The target is a methylated-DNA-[protein]-cysteine S-methyltransferase DNA binding domain-containing protein.

Target sequence: MTFAEKVYEAVKKIPRGKVTTYKEIGRLINSKGYQAIGQALRCNPYAPIVPCHRVVASDLSLGGFMGKKEGRSIKRKIALLRAEGVEINGGKVVKSSLWQESQNK

Starting minibinder: ESFKELLELQERKARKARKIFESNGVKVKTDDFIIAYLNWARAPDEYSDIEEAAKIVERVKKKVEKLSPESREEILRIAKEN

This is the structural model for those sequences.
């Protein structure tokens, strides 16, 4: 699998109503290339089956990696997450919505 | 289902759709462009892309407008395949 395909496989695991971080995706695919992860998500051709809108920054903010984003894109991301039941306060996802893949049962 | 099964389905759909674009004399840069369009077309109200893929979908919509009505209908049928 390509690097981007590894990212999409990991992102597909995020349940509806939950989010994770670029850092957690990096952990799952054993990569610290967070900028490359962000680029793969921006170009995701498998939306919504691969739910790239469920990936947020480590500070729980909704912007893209390194803060690069469009105002319209952020509004759409908020709408999609809220439709899934994710609570968003002050431009940040509530910490209780964080998901990480269980490593041990 | 599995991500591997998703890839296989999407690649098959892209190959079918590319033949239709080609038969109409319409060029689409990569199969990823076709895949992004097909995923939007399958369920436009549920489409969740928020960044560059959304721009790609808009570009491919313009190319789909160049297809015959019959070809546009077939593209939609391909998008909805399981």
């Amino acid at each position: 699998m390509t690097f981007a395909e590894k990212v999409y496989e990991a992102v597909k695991k995020i349940p509806r109503g939950k989010v994770t971080t670029y850092k957690e995706i990096g952990r799952l695919i054993n990569s610290k290339g967070y900028q490359a992860i962000g680029q793969a998500l921006r170009c995701n051709p498998y939306a919504p089956i691969v739910p790239c809108h469920r990936v947020v920054a480590s500070d729980l903010s909704l912007g893209g990696f390194m803060g690069k984003k469009e105002g319209r894109s952020i509004k759409r991301k908020i709408a999609l997450l809220r439709a899934e039941g994710v609570e968003i306060n002050g431009g940040k996802v509530v910490k209780s919505s964080l998901w990480q893949e269980s490593q041990n049962k | 289902e599995s991500f591997k099964e998703l890839l296989e389905l999407q690649e098959r759909k892209a190959r079918k759709a590319r033949k239709i674009f080609e038969s109409n004399g319409v060029k689409v840069k990569t199969d990823d462009f076709i895949i992004a369009y097909l995923n939007w077309a399958r369920a436009p109200d549920e489409y969740s892309d928020i960044e560059e893929a959304a721009k790609i979908v808009e570009r491919v919509k313009k190319k789909v407008e160049k297809l015959s009505p019959e070809s546009r209908e077939e593209i939609l049928r391909i998008a909805k395949e399981n």

All structures and outcomes here come from computation, and none reflects a measured affinity.

With the starting design as the reference, what does N39M in the binder's second helix do?

Prediction: Computed binding goes down sharply. Binder N39 hydrogen-bonds to the backbone of target P45, in a loop. Methionine cannot donate that bond, which may be why the model finds no reliable placement for this design.

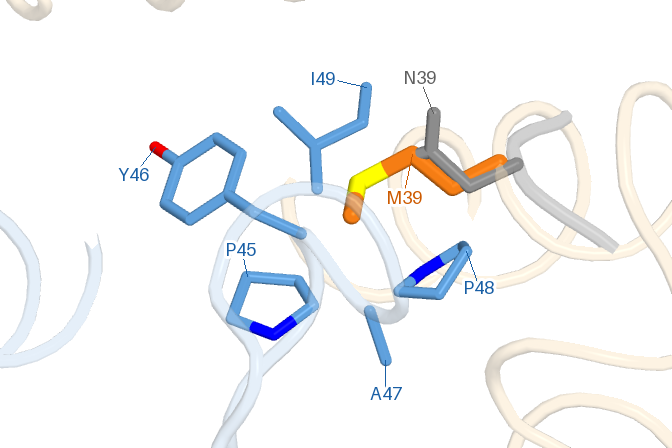
N39M overlaid on the reference pose near target P45 and Y46, with the old side chain gray, the new one orange and target residues blue. These views use one predicted model apiece and draw its polar contacts as dashes; the description keeps to bonds found in a majority of the models.

How does E51P, in the binder's third helix, fare?

Prediction: It brings a large predicted loss. Binder E51 rests against target R42, whereas the proline design has no dependable bound arrangement. Removing a negative charge beside arginine and constraining the backbone could both contribute.

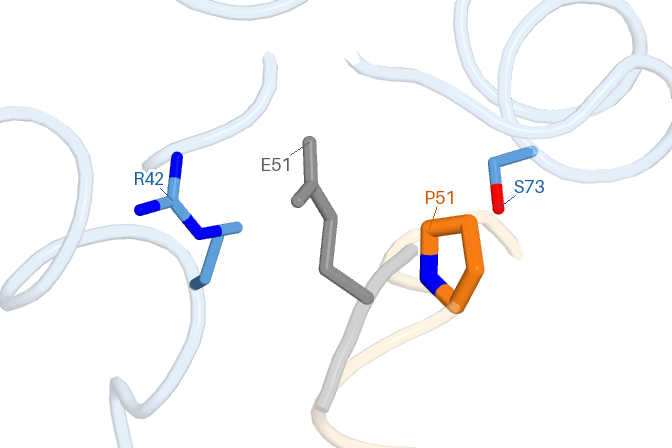
E51P overlaid on the reference pose, with target R42 and S73.

What happens with I35F/I50L, in the second helix and the loop after it?

Prediction: Predicted affinity falls steeply. Binder I35 touches target P45 and Y46, while binder I50 meets target H53 and R76 and makes a backbone hydrogen bond to target S73. The new contacts are uncertain, and neither mutation can be blamed alone.

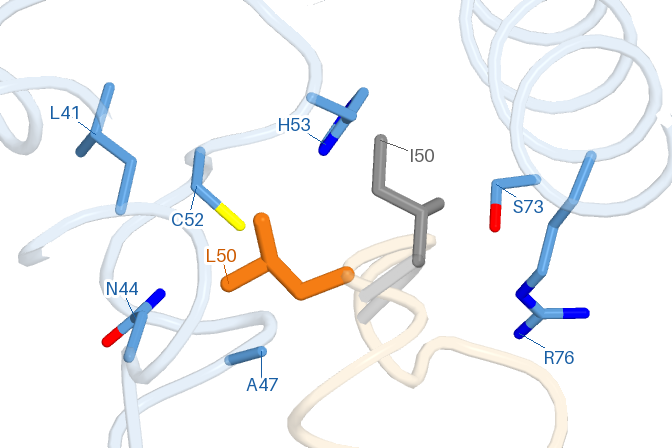
I50L overlaid on the reference pose near target H53, S73 and R76.

What follows from E46N in that binder loop?

Prediction: The mutation is predicted to be strongly deleterious. Binder E46 only grazes target P48, yet with neutral asparagine the complex is no longer modelled reliably. The contacts do not explain this.

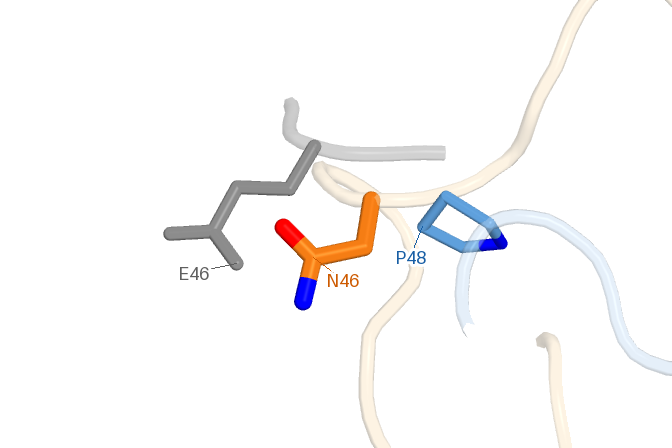
E46N beside target P48.

How does D49G, in the same loop, compare with the reference?

Prediction: It gives a large predicted gain and becomes the reference. Binder D49 hardly reaches target R76, and the glycine only brushes target A47. Direct contact explains little, but glycine's flexibility may let the loop settle more comfortably.

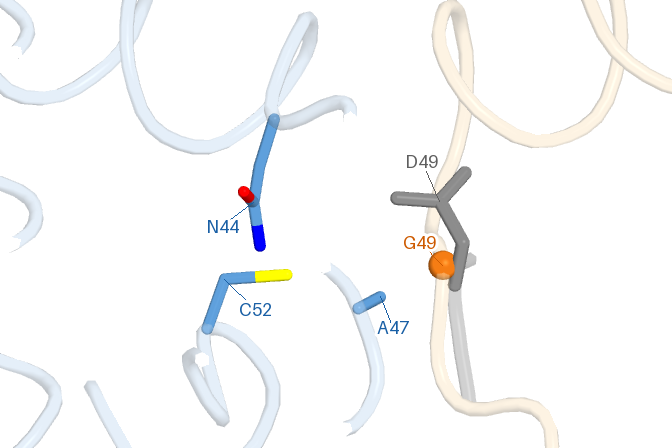
D49G with target N44, A47 and C52.

With D49G carried forward, what does I35M/Y47W do?

Prediction: Computed binding drops a long way. Binder I35 lies against target P45 and Y46, and binder loop residue Y47 touches target A47 and makes a backbone hydrogen bond to target R76. The new design cannot be placed with confidence; either change of shape could be responsible.

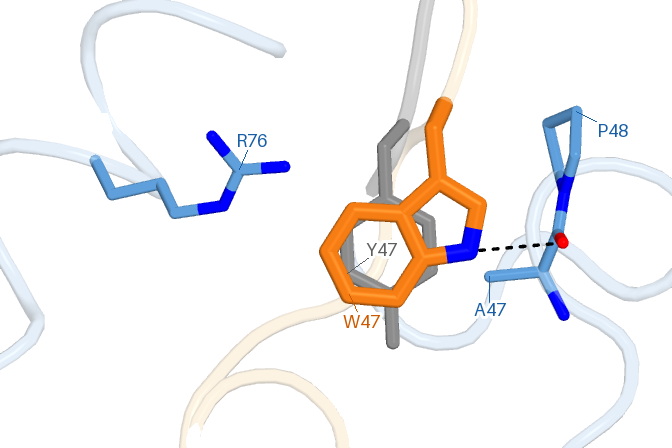
Y47W near target A47, P48 and R76.

What about E1A/I35M, which also changes the binder's first residue?

Prediction: The predicted loss is large, and the binding mode is unresolved. In the reference, binder E1 only skims target K12. Suspicion falls on I35M, shared with the previous design, but it is never tested alone.

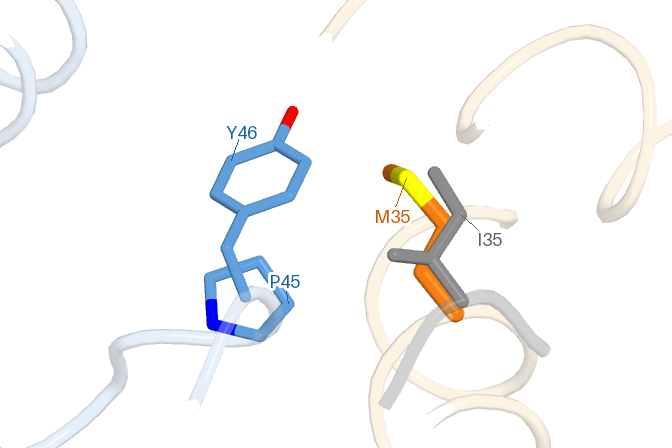
I35M beside target P45 and Y46.

What is the effect of N39T, which puts threonine in the second helix?

Prediction: Predicted affinity falls sharply. Threonine keeps the hydrogen bond to the target's P45 backbone and adds contact with target Y46, while binder F3 trades target E5 for K12. Together with N39M, this suggests that asparagine's shape matters as well as its bond.

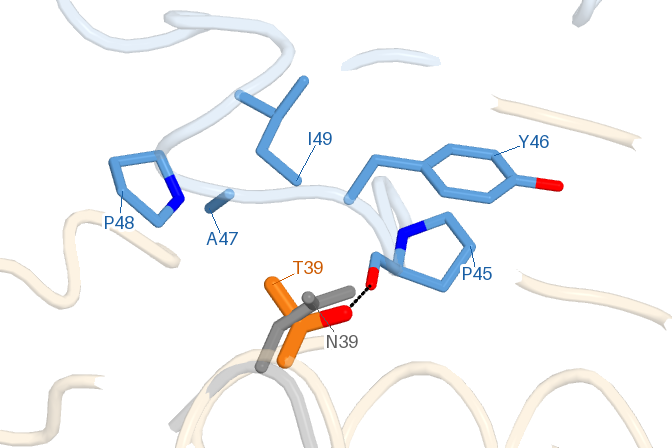
N39T against the target loop from P45 to I49.

How does the binder loop respond to S48E?

Prediction: Computed binding goes down. Glutamate keeps serine's contacts with target P48, H53 and L80, but sits near target E84, where like charges probably repel. Binder E51 also loses its salt bridge to target R42, although binder F3 and I50 gain contacts with target K12 and R76, respectively.

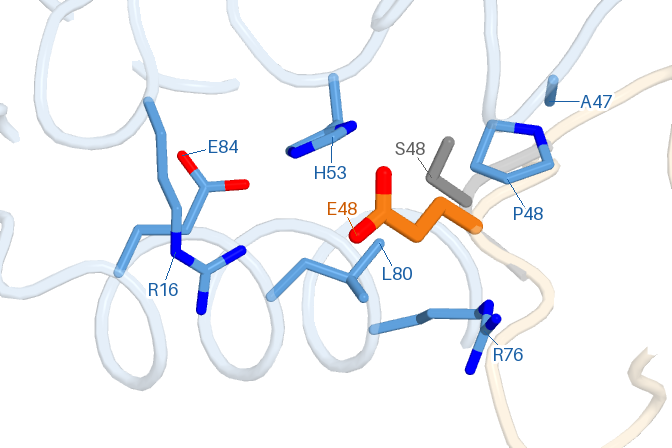
S48E among target P48, H53, L80 and E84.

What does F3H do in the binder's first helix?

Prediction: It is predicted to be highly deleterious. Binder F3 lies across target M1, E5, Y8 and E9, and the histidine design has no trustworthy pose. A smaller, more polar ring probably covers this largely helical surface less well.

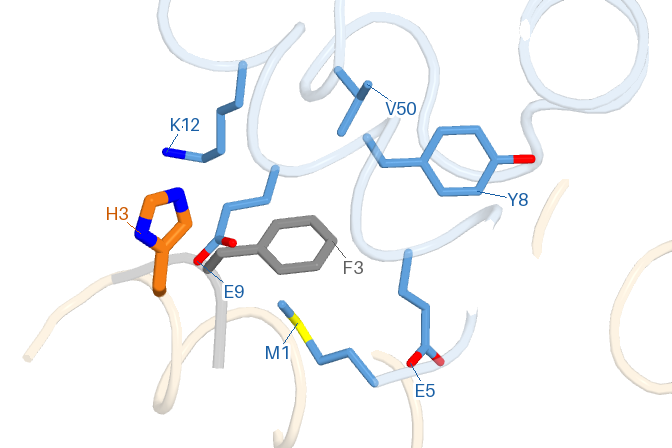
F3H overlaid on the reference pose near target M1, E5, Y8 and E9.

Further along that helix, how does Q10M fare?

Prediction: A large predicted loss results. Binder Q10 leans on target Y46, and with methionine the binder's position becomes uncertain. The polar amide may matter, though the contacts do not show why.

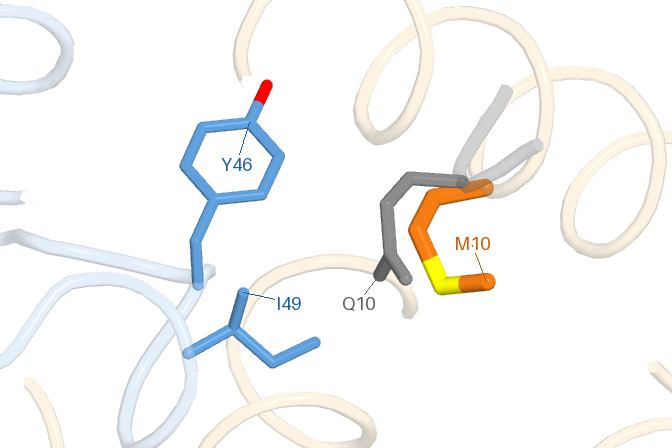
Q10M overlaid on the reference pose, with target Y46 and I49.

What comes of L7A/Y47V, in the binder's first helix and loop?

Prediction: Predicted affinity falls far below the reference. Binder L7 spans target E5 and Y46, and binder Y47 covers target A47. No convincing complex emerges with the smaller side chains, plausibly through lost packing at either site.

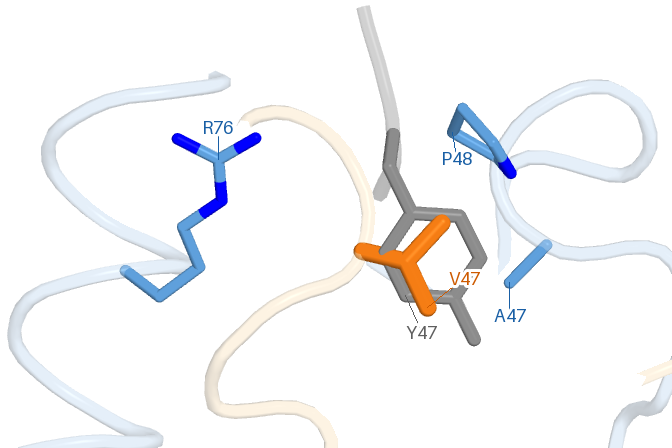
Y47V near target A47, P48 and R76.

How does Q10I/A36M, across the first two helices, compare?

Prediction: Computed binding goes down steeply, leaving no well-defined pose. Binder Q10 and A36 contact target Y46 and P45, respectively. Losing the amide or crowding the proline could each do harm, and this pair does not separate them.

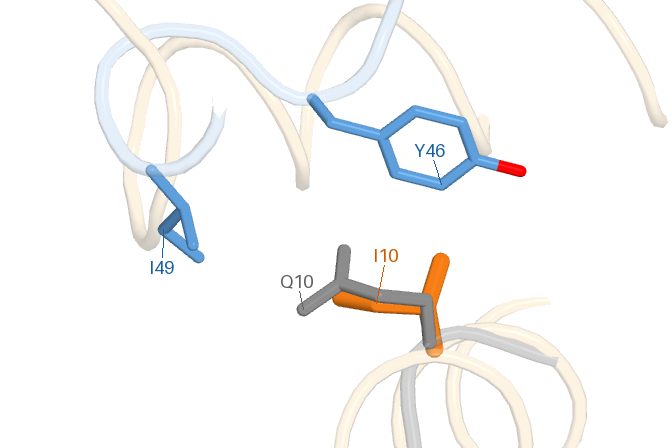
Q10I overlaid on the reference pose beside target Y46 and I49.

What does E11R/D32E do in those same helices?

Prediction: The pair is predicted to be beneficial and becomes the reference. Binder E11 has no steady partner, whereas R11 forms a salt bridge with target E5. Binder position 32 touches target P45 either way, and binder F3 gains target K12. The new charge pairing is a plausible cause, but neither mutation is isolated.

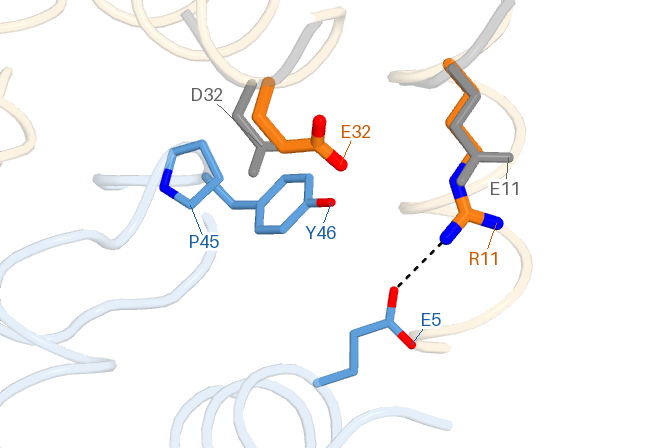
E11R/D32E with target E5, P45 and Y46.

On this reference, what is the effect of Y47W/E51P?

Prediction: There is a large predicted loss. Tryptophan preserves tyrosine's contacts with target A47 and R76. Proline touches target S73 but gives up glutamate's packing against target R42 and K69 and its salt bridge to R42. Binder S48 and A53 also lose their respective contacts with target H53 and C43. The earlier E51P result makes proline the likelier culprit.

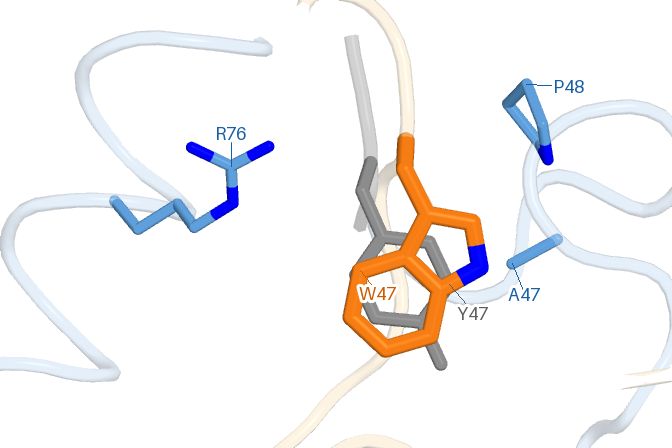
Y47W beside target A47, P48 and R76.

What happens with A36V in the second helix?

Prediction: Predicted affinity falls greatly. Valine still touches target P45, but binder E51 loses target K69 and binder A53 loses target C43. The extra bulk may shift the binder enough to loosen contacts elsewhere.

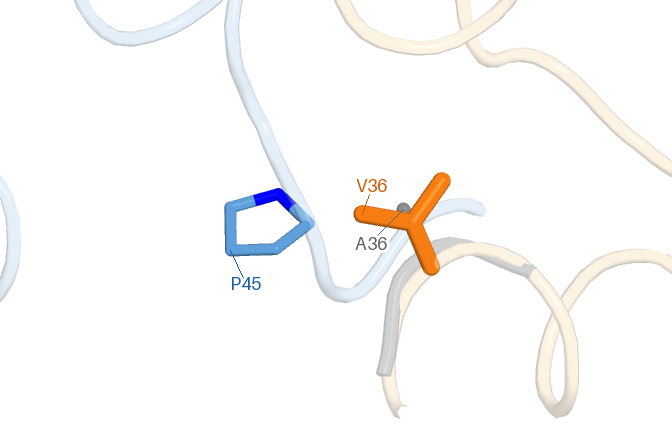
A36V next to target P45.

And what does A36F do?

Prediction: It is predicted to be strongly deleterious. Alanine's contact with target P45 gives way to an uncertain pose. As with valine, there appears to be too little room for more than a methyl group.

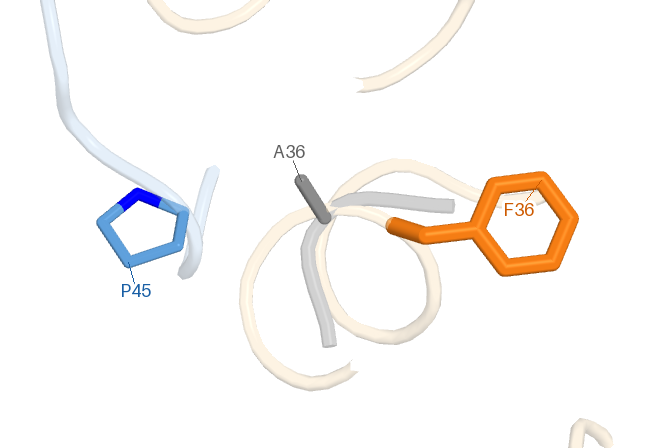
A36F overlaid on the reference pose at target P45.

How does I50G in the binder loop fare?

Prediction: Predicted affinity rises, and the mutation is kept. Binder I50 rests on target S73, whereas glycine only grazes target L41, R42 and C52. Binder E51 also stops packing against target R42 and K69. The contacts do not account for the gain, which may come from a freer backbone.

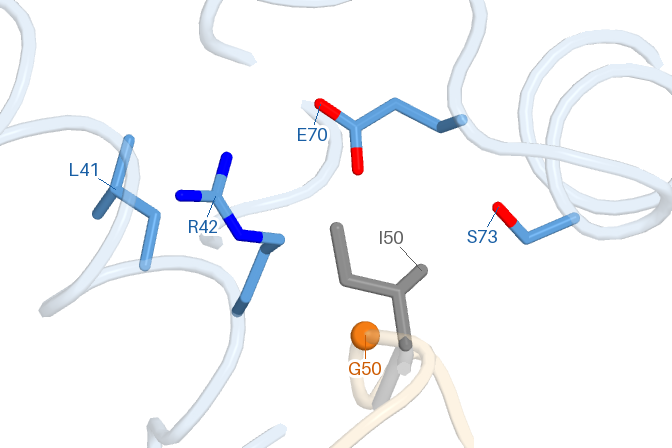
I50G near target L41, R42, E70 and S73.

The best design overall carries E11R/D32E/D49G/I50G, with a confidently modelled interface and a large predicted gain over the start.

Its sequence: ESFKELLELQRRKARKARKIFESNGVKVKTDEFIIAYLNWARAPDEYSGGEEAAKIVERVKKKVEKLSPESREEILRIAKEN

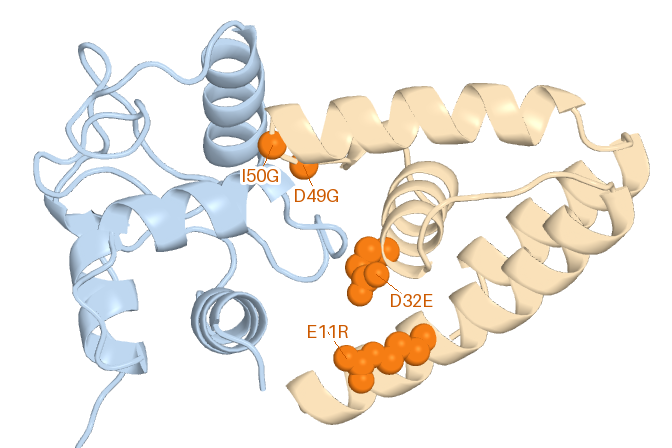
The whole final complex, with the target pale blue, the binder pale orange and side chains that differ from the start as orange spheres.

The predictions favor a binder that fits closely around the target's P45 and Y46. Binder L7, Q10, E32, I35, A36 and N39 carry this patch. Single mutations support glutamine at 10, a small alanine at 36 and a hydrogen-bonding asparagine at 39, while the case for hydrophobic L7 and I35 rests on paired mutations. Against the target's first helix, the preference is for phenylalanine at binder position 3 and probably a positive charge at 11, opposite target E5.

In the binder loop, the predictions favor keeping E46, an aromatic Y47 against target A47, and a small polar S48, which hydrogen-bonds to target H53 in the best design. Glycines at binder positions 49 and 50 lead into E52 and A53, whose backbones hydrogen-bond to that of target R42. The binder changes to avoid are added bulk at 36, histidine at 3, methionine at 10, methionine or threonine at 39, proline at 51, and a negative charge at 48 near target E84.